# Designing a minibinder for a threonyl-tRNA synthetase editing domain

The target is a threonyl-tRNA synthetase editing domain-containing protein.

Target sequence: MRFLMLHVDFFKSALTEKGRSPVVEPPDPPVTVVENALVVLTSVEKQDEKAPHQVAEKAAAEIAATATNLKVENVLLHPFAHLFAELSRPEMAVKVMDMVKEILLQKGYQVSRTPFGWFNTLEIKAKGHPYSRVARIITPD

Starting binder: ESLEEILERFARAFKERYGVEITYSIDDDGSIELDPDVSKASNSAPRELFNFLAYLASIAPLYFRIEMPPDDGYLDEEQ

The two are predicted to dock like this:
Amino acid sequence: MRFLMLHVDFFKSALTEKGRSPVVEPPDPPVTVVENALVVLTSVEKQDEKAPHQVAEKAAAEIAATATNLKVENVLLHPFAHLFAELSRPEMAVKVMDMVKEILLQKGYQVSRTPFGWFNTLEIKAKGHPYSRVARIITPD
Amino acid sequence: ESLEEILERFARAFKERYGVEITYSIDDDGSIELDPDVSKASNSAPRELFNFLAYLASIAPLYFRIEMPPDDGYLDEEQ
Repeated sequence: MRFLMLHVDFFKSALTEKGRSPVVEPPDPPVTVVENALVVLTSVEKQDEKAPHQVAEKAAAEIAATATNLKVENVLLHPFAHLFAELSRPEMAVKVMDMVKEILLQKGYQVSRTPFGWFNTLEIKAKGHPYSRVARIITPD
Repeated sequence: ESLEEILERFARAFKERYGVEITYSIDDDGSIELDPDVSKASNSAPRELFNFLAYLASIAPLYFRIEMPPDDGYLDEEQ
């Protein structure tokens, strides 16, 4: 699992067209806006399929540590295939991201996820401090 | 190296590699603004651009709007 975390003033995702994935979630919401958030651009990898719950636990721990350091309570998970990852099956990607979301909710964060399987327009205002960019690679044991 | 030099060097290299013009502005408060169109470029173009934008986000306030191309990582080759 690979993710790129951004500390943002503002993030907007507007769904445009259905993607070519065999999994396309309902366009609900068609537009997502978050403010003062940790945005987690996420790729679930093929190797994660052997231990998806373990990968989700490790990823949630890294995200929570970053959010705590930044004093951010609002977390957005965004499906994002552009991190040079060898991607999992799309069903597995949705499953792992929802596991991460559930773990973070249980830790007391405000968590949302954008719909999977869509083209989108991204509008981002990043805060621009040394810790506003964090990249991680999580692997199963 | 100044922020302007970093941006110019990246914009030049990106245009040479992908044929995509990157225009940018630096606001009075030092914020960077970009609105590149990579929707017709190869999948490497948006990936390299995001890596650079993420780096910029560590050194300056950054605003950008981008249309993402389809991810062909979910496309198998036809037999």

All structures and binding changes here are a computational model's predictions, not measurements.

## The binder's third strand and second helix

What happens with I59L, I66R and P69L? Binder I66 pairs its backbone with target L122, while I59 grazes target G128 and P69 grazes H82 and F119.

Result: The design scores far below the start, which remains the current lead. R66 keeps the backbone bond, but binder M68 stops packing against target F80 and H82. A charge beside this hydrophobic patch may be unwelcome.

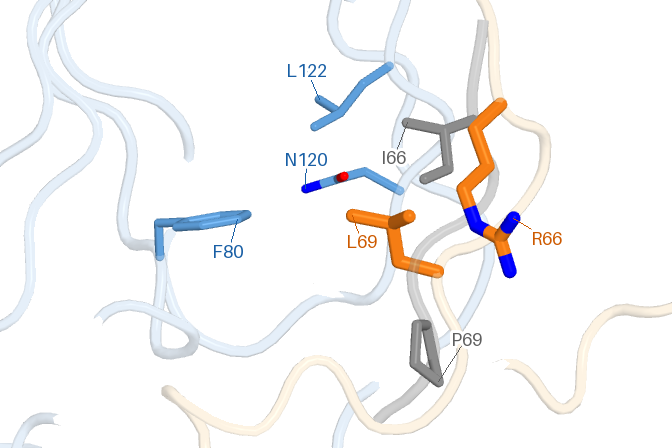
Binder P69L and I66R near target F80, N120 and L122, with old side chains gray, new ones orange and target residues blue. Each close-up shows one of several predicted models, with close polar atoms joined by dashes; the discussion ignores those that don't recur across predictions.

How do N51F and A54G fare in the helix? N51 skims target R133, and A54 rests against L4 and R133.

Result: Predicted binding is stronger, and both substitutions enter the current lead. F51 finds no steady partner and G54 only brushes R133, but binder P46 now packs against target H82 and E67 hydrogen-bonds to target T121. Removing alanine's methyl may let the helix settle differently.

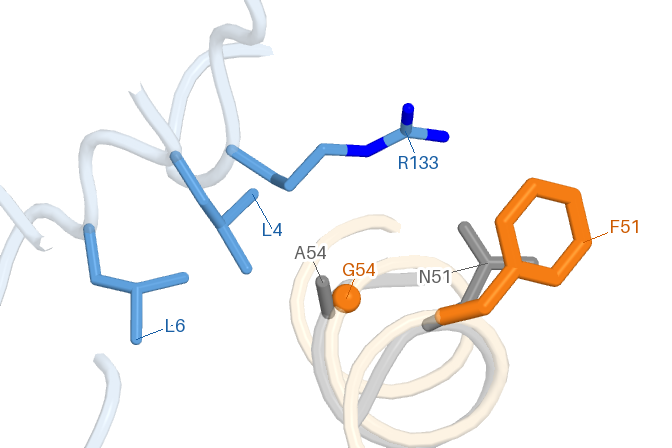
A54G and N51F with target L4, L6 and R133.

What about E48I with F50V? E48 lightly touches target F84, while F50 lies against L41 and F80.

Result: This design is far less likely to bind than the current lead, by the model. I48 remains peripheral, and V50 keeps F80 but loses L41. Valine is probably too short to span both hydrophobic residues.

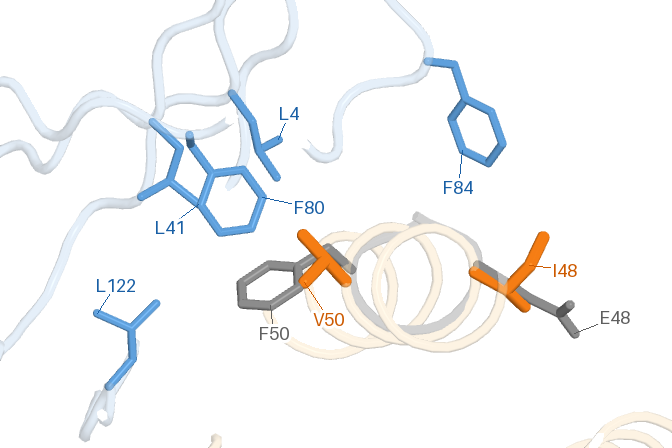
F50V and E48I with target L4, L41, F80, F84 and L122.

Where do A57G, P69L and D72S take the design? A57 sits loosely by target L6, A126 and G128, P69 skims H82, W118 and F119, and D72 packs against S21.

Result: It scores well below the current lead. G57 gains backbone hydrogen bonds to target G128 and S132, but S72 leaves S21, and binder M68 loses target F80 and N120. As in the earlier P69L design, M68's packing suffers, suggesting that proline helps position the strand's end.

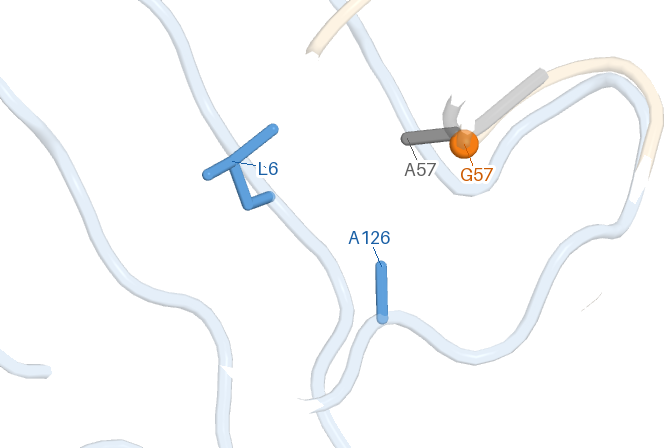
A57G with target L6 and A126.

What is the effect of P46K, F50L and Y63F? P46 leans on target H82, F50 on L41 and F80, and Y63 hydrogen-bonds to E123.

Result: Predicted binding is much weaker. K46 has no steady contact, L50 misses L41, and F63, lacking a hydroxyl, packs against E123 and K125 without that bond. A new salt bridge from binder R65 to target E123 apparently cannot offset these losses.

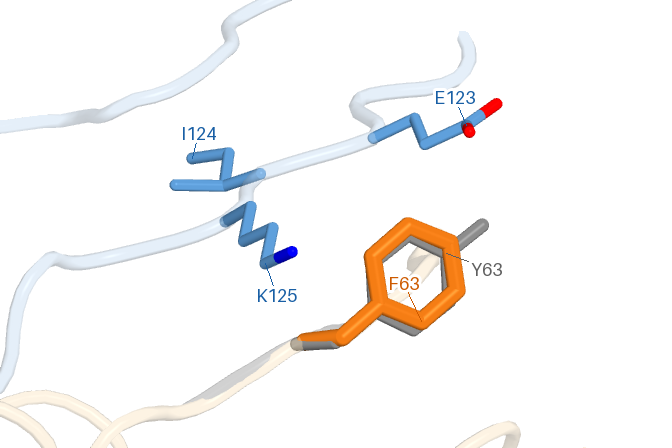
Y63F with target E123, I124 and K125.

## The loops on either side of the strand

How does the model treat A60E, E67D and D71T? A60 grazes target G128, and E67 hydrogen-bonds to T121. D71 packs against target P79 and bonds to the backbone of A81.

Result: The set is predicted to be harmless but no improvement, so the current lead stays. E60 remains marginal, D67 still reaches T121, and T71 keeps P79 while bonding to G117's backbone instead. Similar polar contacts seem to replace the old ones.

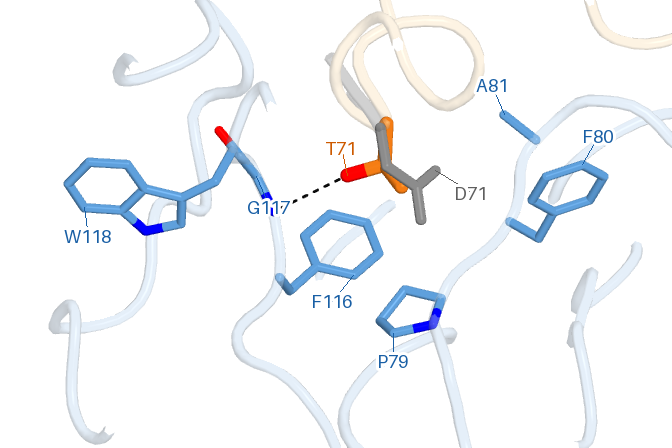
D71T with target P79, A81, F116 and G117.

What follows from A60Q, P61A and E77V? A60 and P61 hover near target G128, while E77 has no regular partner.

Result: The design scores below the current lead. The contacts hardly change and do not explain this. Losing proline's rigidity just before the strand is one possibility.

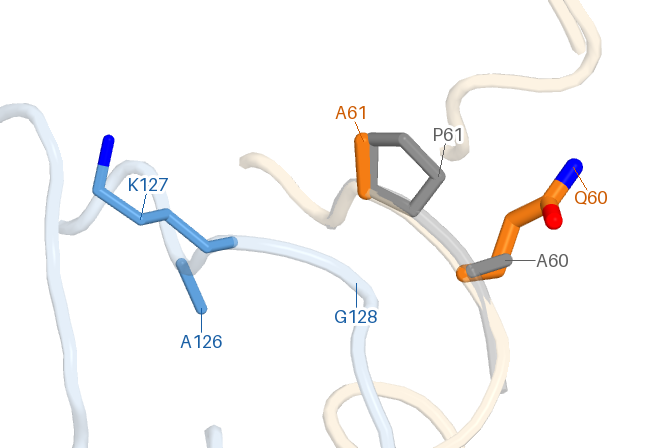
P61A and A60Q with target A126, K127 and G128.

What do R47L, G73L and Y74D do? R47 lies against target H82 and F84, G73 skims A81 and L87, and Y74 packs against P90.

Result: Together they are predicted to be very harmful. L47 adds target L83 and L73 packs against L87, but D74 makes no lasting contact. A short, charged side chain is probably a poor replacement for a ring on this largely nonpolar surface.

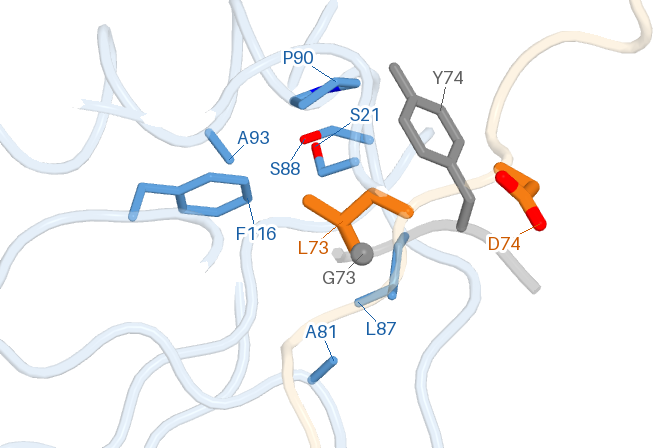
Y74D and G73L with target A81, L87, P90 and F116.

## Along the target's strand edge

How does the design respond to S58P and Y63P? S58 brushes target G128, H129 and P130, and Y63 both packs against and hydrogen-bonds to E123.

Result: It is much less likely to bind, by the model, which cannot place it reliably on the target. Proline lacks a backbone NH and restricts the chain's shape, so it could disrupt the helix, the strand or both.

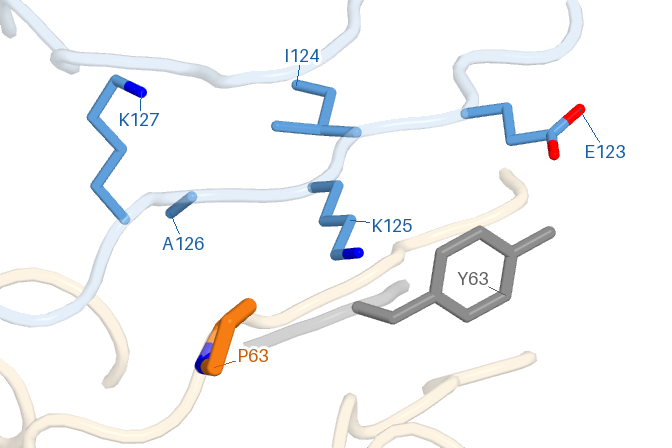
Y63P, laid onto the earlier design's pose, with target E123, I124 and K125.

And L62Y with R65L? L62 pairs its backbone with target A126, while R65 lies across T121 and E123.

Result: The design falls far below the current lead, and its position on the target is uncertain. Tyrosine may fit poorly where leucine supports the strand, and L65 removes a positive charge beside acidic E123.

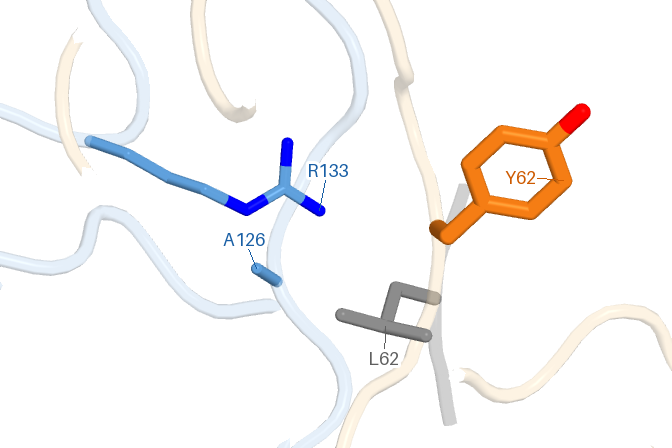
L62Y with target A126 and R133.

## The target's H82 region and the helix end

What comes of P46V, P70S and D71T? P46 contacts target H82, and P70 contacts G19 and F119. D71 sits against P79 and bonds to A81's backbone.

Result: This design scores above the current lead and replaces it, with all three substitutions carried forward. V46 keeps H82, S70 only grazes F119, and T71 has no steady partner, so the contacts do not explain the gain. Replacing the prolines may relax the backbone.

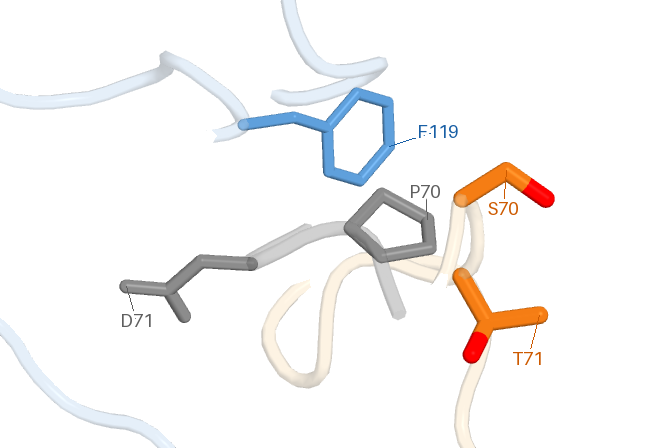
D71T and P70S near target F119, with the old binder laid onto the new pose.

What changes with Y55W and I59Y? Y55 only skims target R133, and I59 skims G128.

Result: Predicted binding is weaker. The larger rings touch the same residues just as lightly. The interface offers no clear reason, though their bulk might disturb the binder's own packing.

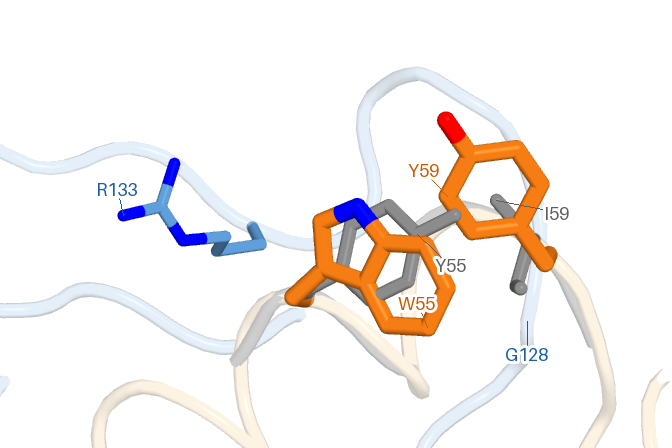
Y55W and I59Y with target G128 and R133.

What if the substitutions are I59R and L62K? I59 lies at the margin by target G128, and L62 makes the backbone bond to A126.

Result: The pair is predicted to be severely harmful, and no dependable bound arrangement emerges. Positive charges near target K127 and R133 could repel, or the fold may need these hydrophobic residues. Leucine 62 may supply a fit that neither lysine nor tyrosine matches.

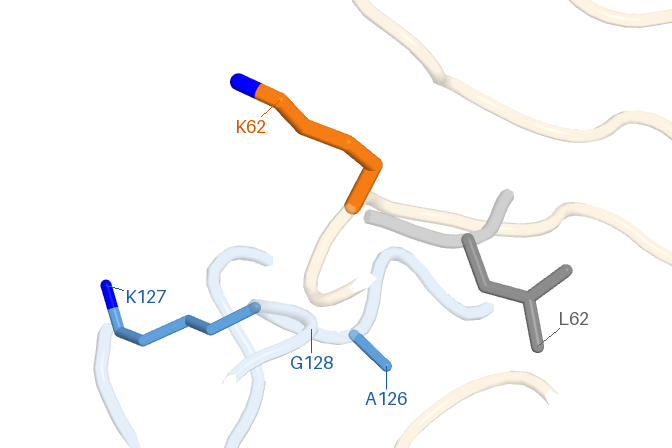
L62K, laid onto the earlier design's pose, with target A126, K127 and G128.

## The strand's end and the tail

How do M68V and D76N perform? M68 packs against target F80, N120 and L122 and pairs its backbone with N120. D76 forms a salt bridge with target R20.

Result: The design is more likely to bind, by the model, and becomes the current lead with both substitutions. V68 keeps F80, L122 and the backbone bond, while N76 rests on target P22. Binder E67 gains a hydrogen bond to target T16, and Y74 gains packing against S88. Valine's preference for strands may steady this segment, though either substitution could be responsible.

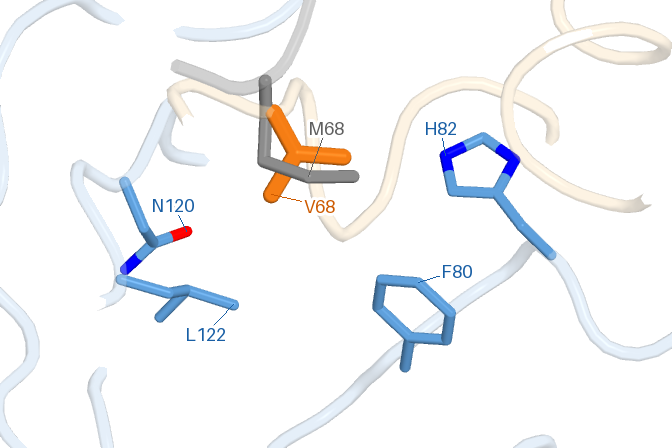
M68V with target F80, H82, N120 and L122.

What is the outcome of F64L, Y74F and E77G? F64 pairs with and packs against target I124, and E77 grazes R89. Y74 nestles among target A81, L87, S88, P90, A93 and F116, hydrogen-bonding to V44's backbone.

Result: Predicted binding drops sharply. L64 retains its contacts and G77 has no steady ones, but F74 leaves the pocket and merely brushes target S21. Together with the Y74D design, this suggests that the site needs both ring and hydroxyl.

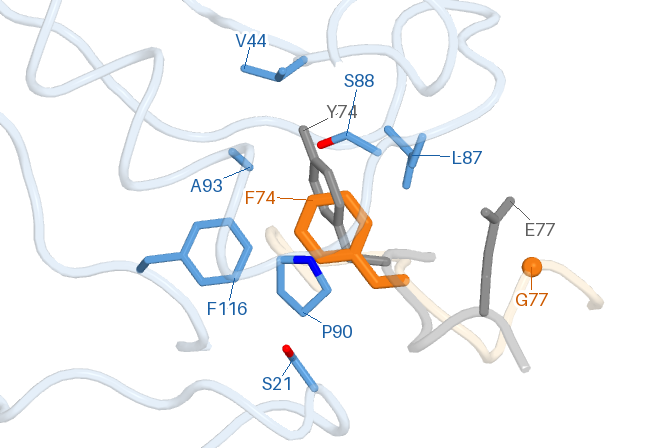
Y74F and E77G with target S21, V44, L87, P90 and F116.

How do A57I, I59L and P69Y compare? A57 makes a backbone bond to target G128, which I59 grazes. P69 bonds through its backbone to target H82 and packs against F119.

Result: The design scores below the current lead. I57 packs against target L6, A126, S132 and R133 but loses the G128 bond, and L59 stays marginal. Y69 adds contacts around target R20, yet binder S70 loses its backbone pairing with target W118. As with leucine, replacing proline may displace neighboring residues.

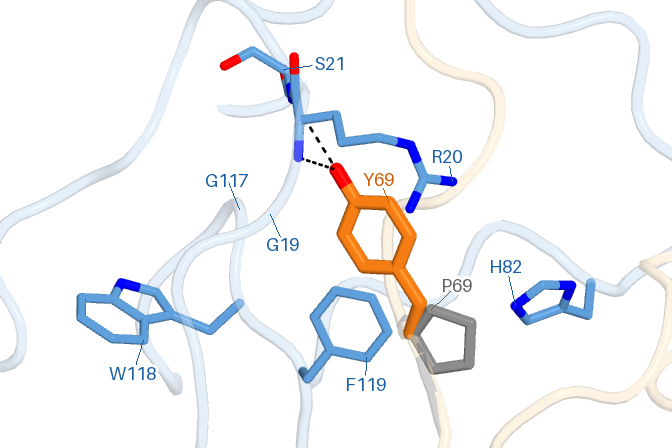
P69Y with target R20, S21, H82, W118 and F119.

## What the target asks of a binder

The best design carries N51F, A54G, P46V, P70S, D71T, M68V and D76N, and scores far above the start.

Final binder: ESLEEILERFARAFKERYGVEITYSIDDDGSIELDPDVSKASNSAVRELFFFLGYLASIAPLYFRIEVPSTDGYLNEEQ

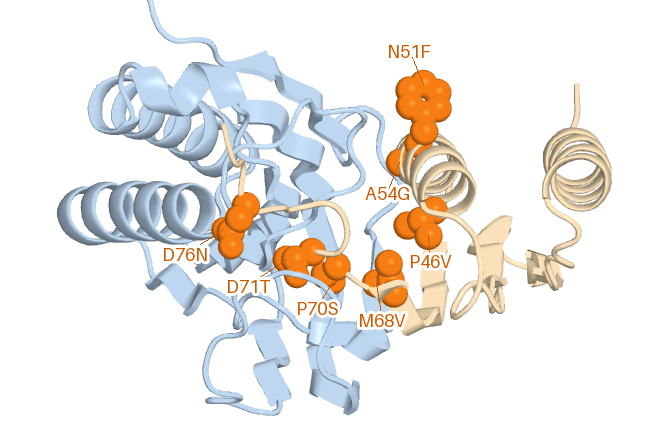
The whole final complex, with the target pale blue, the binder pale orange and side chains that differ from the start as orange spheres.

Because substitutions came in groups, each position's preference is an inference. The predictions favor a strand whose L62, F64, I66 and V68 pair their backbones with target A126, I124, L122 and N120. These positions suit hydrophobic side chains, while Y63 and R65 offer a hydroxyl and a positive charge near target E123.

In the helix, the model favors a large aromatic at 50 to span target L41 and F80, a compact nonpolar residue at 46 against H82, and glycine at 54 paired with phenylalanine at 51. Beyond P69, it favors small polar residues: in the final complex, S70 bonds to target H78, A81, W118 and N120, and T71 to G117. Y74 anchors the tail, with its ring in the L87, P90 and F116 pocket and a hydrogen bond to V44.

The predictions argue against proline at 58 or 63, positive charges at 59, 62 or 66, smaller side chains at 50, and replacing P69 or Y74. Extra bulk that adds contacts but disturbs backbone pairing is also disfavored.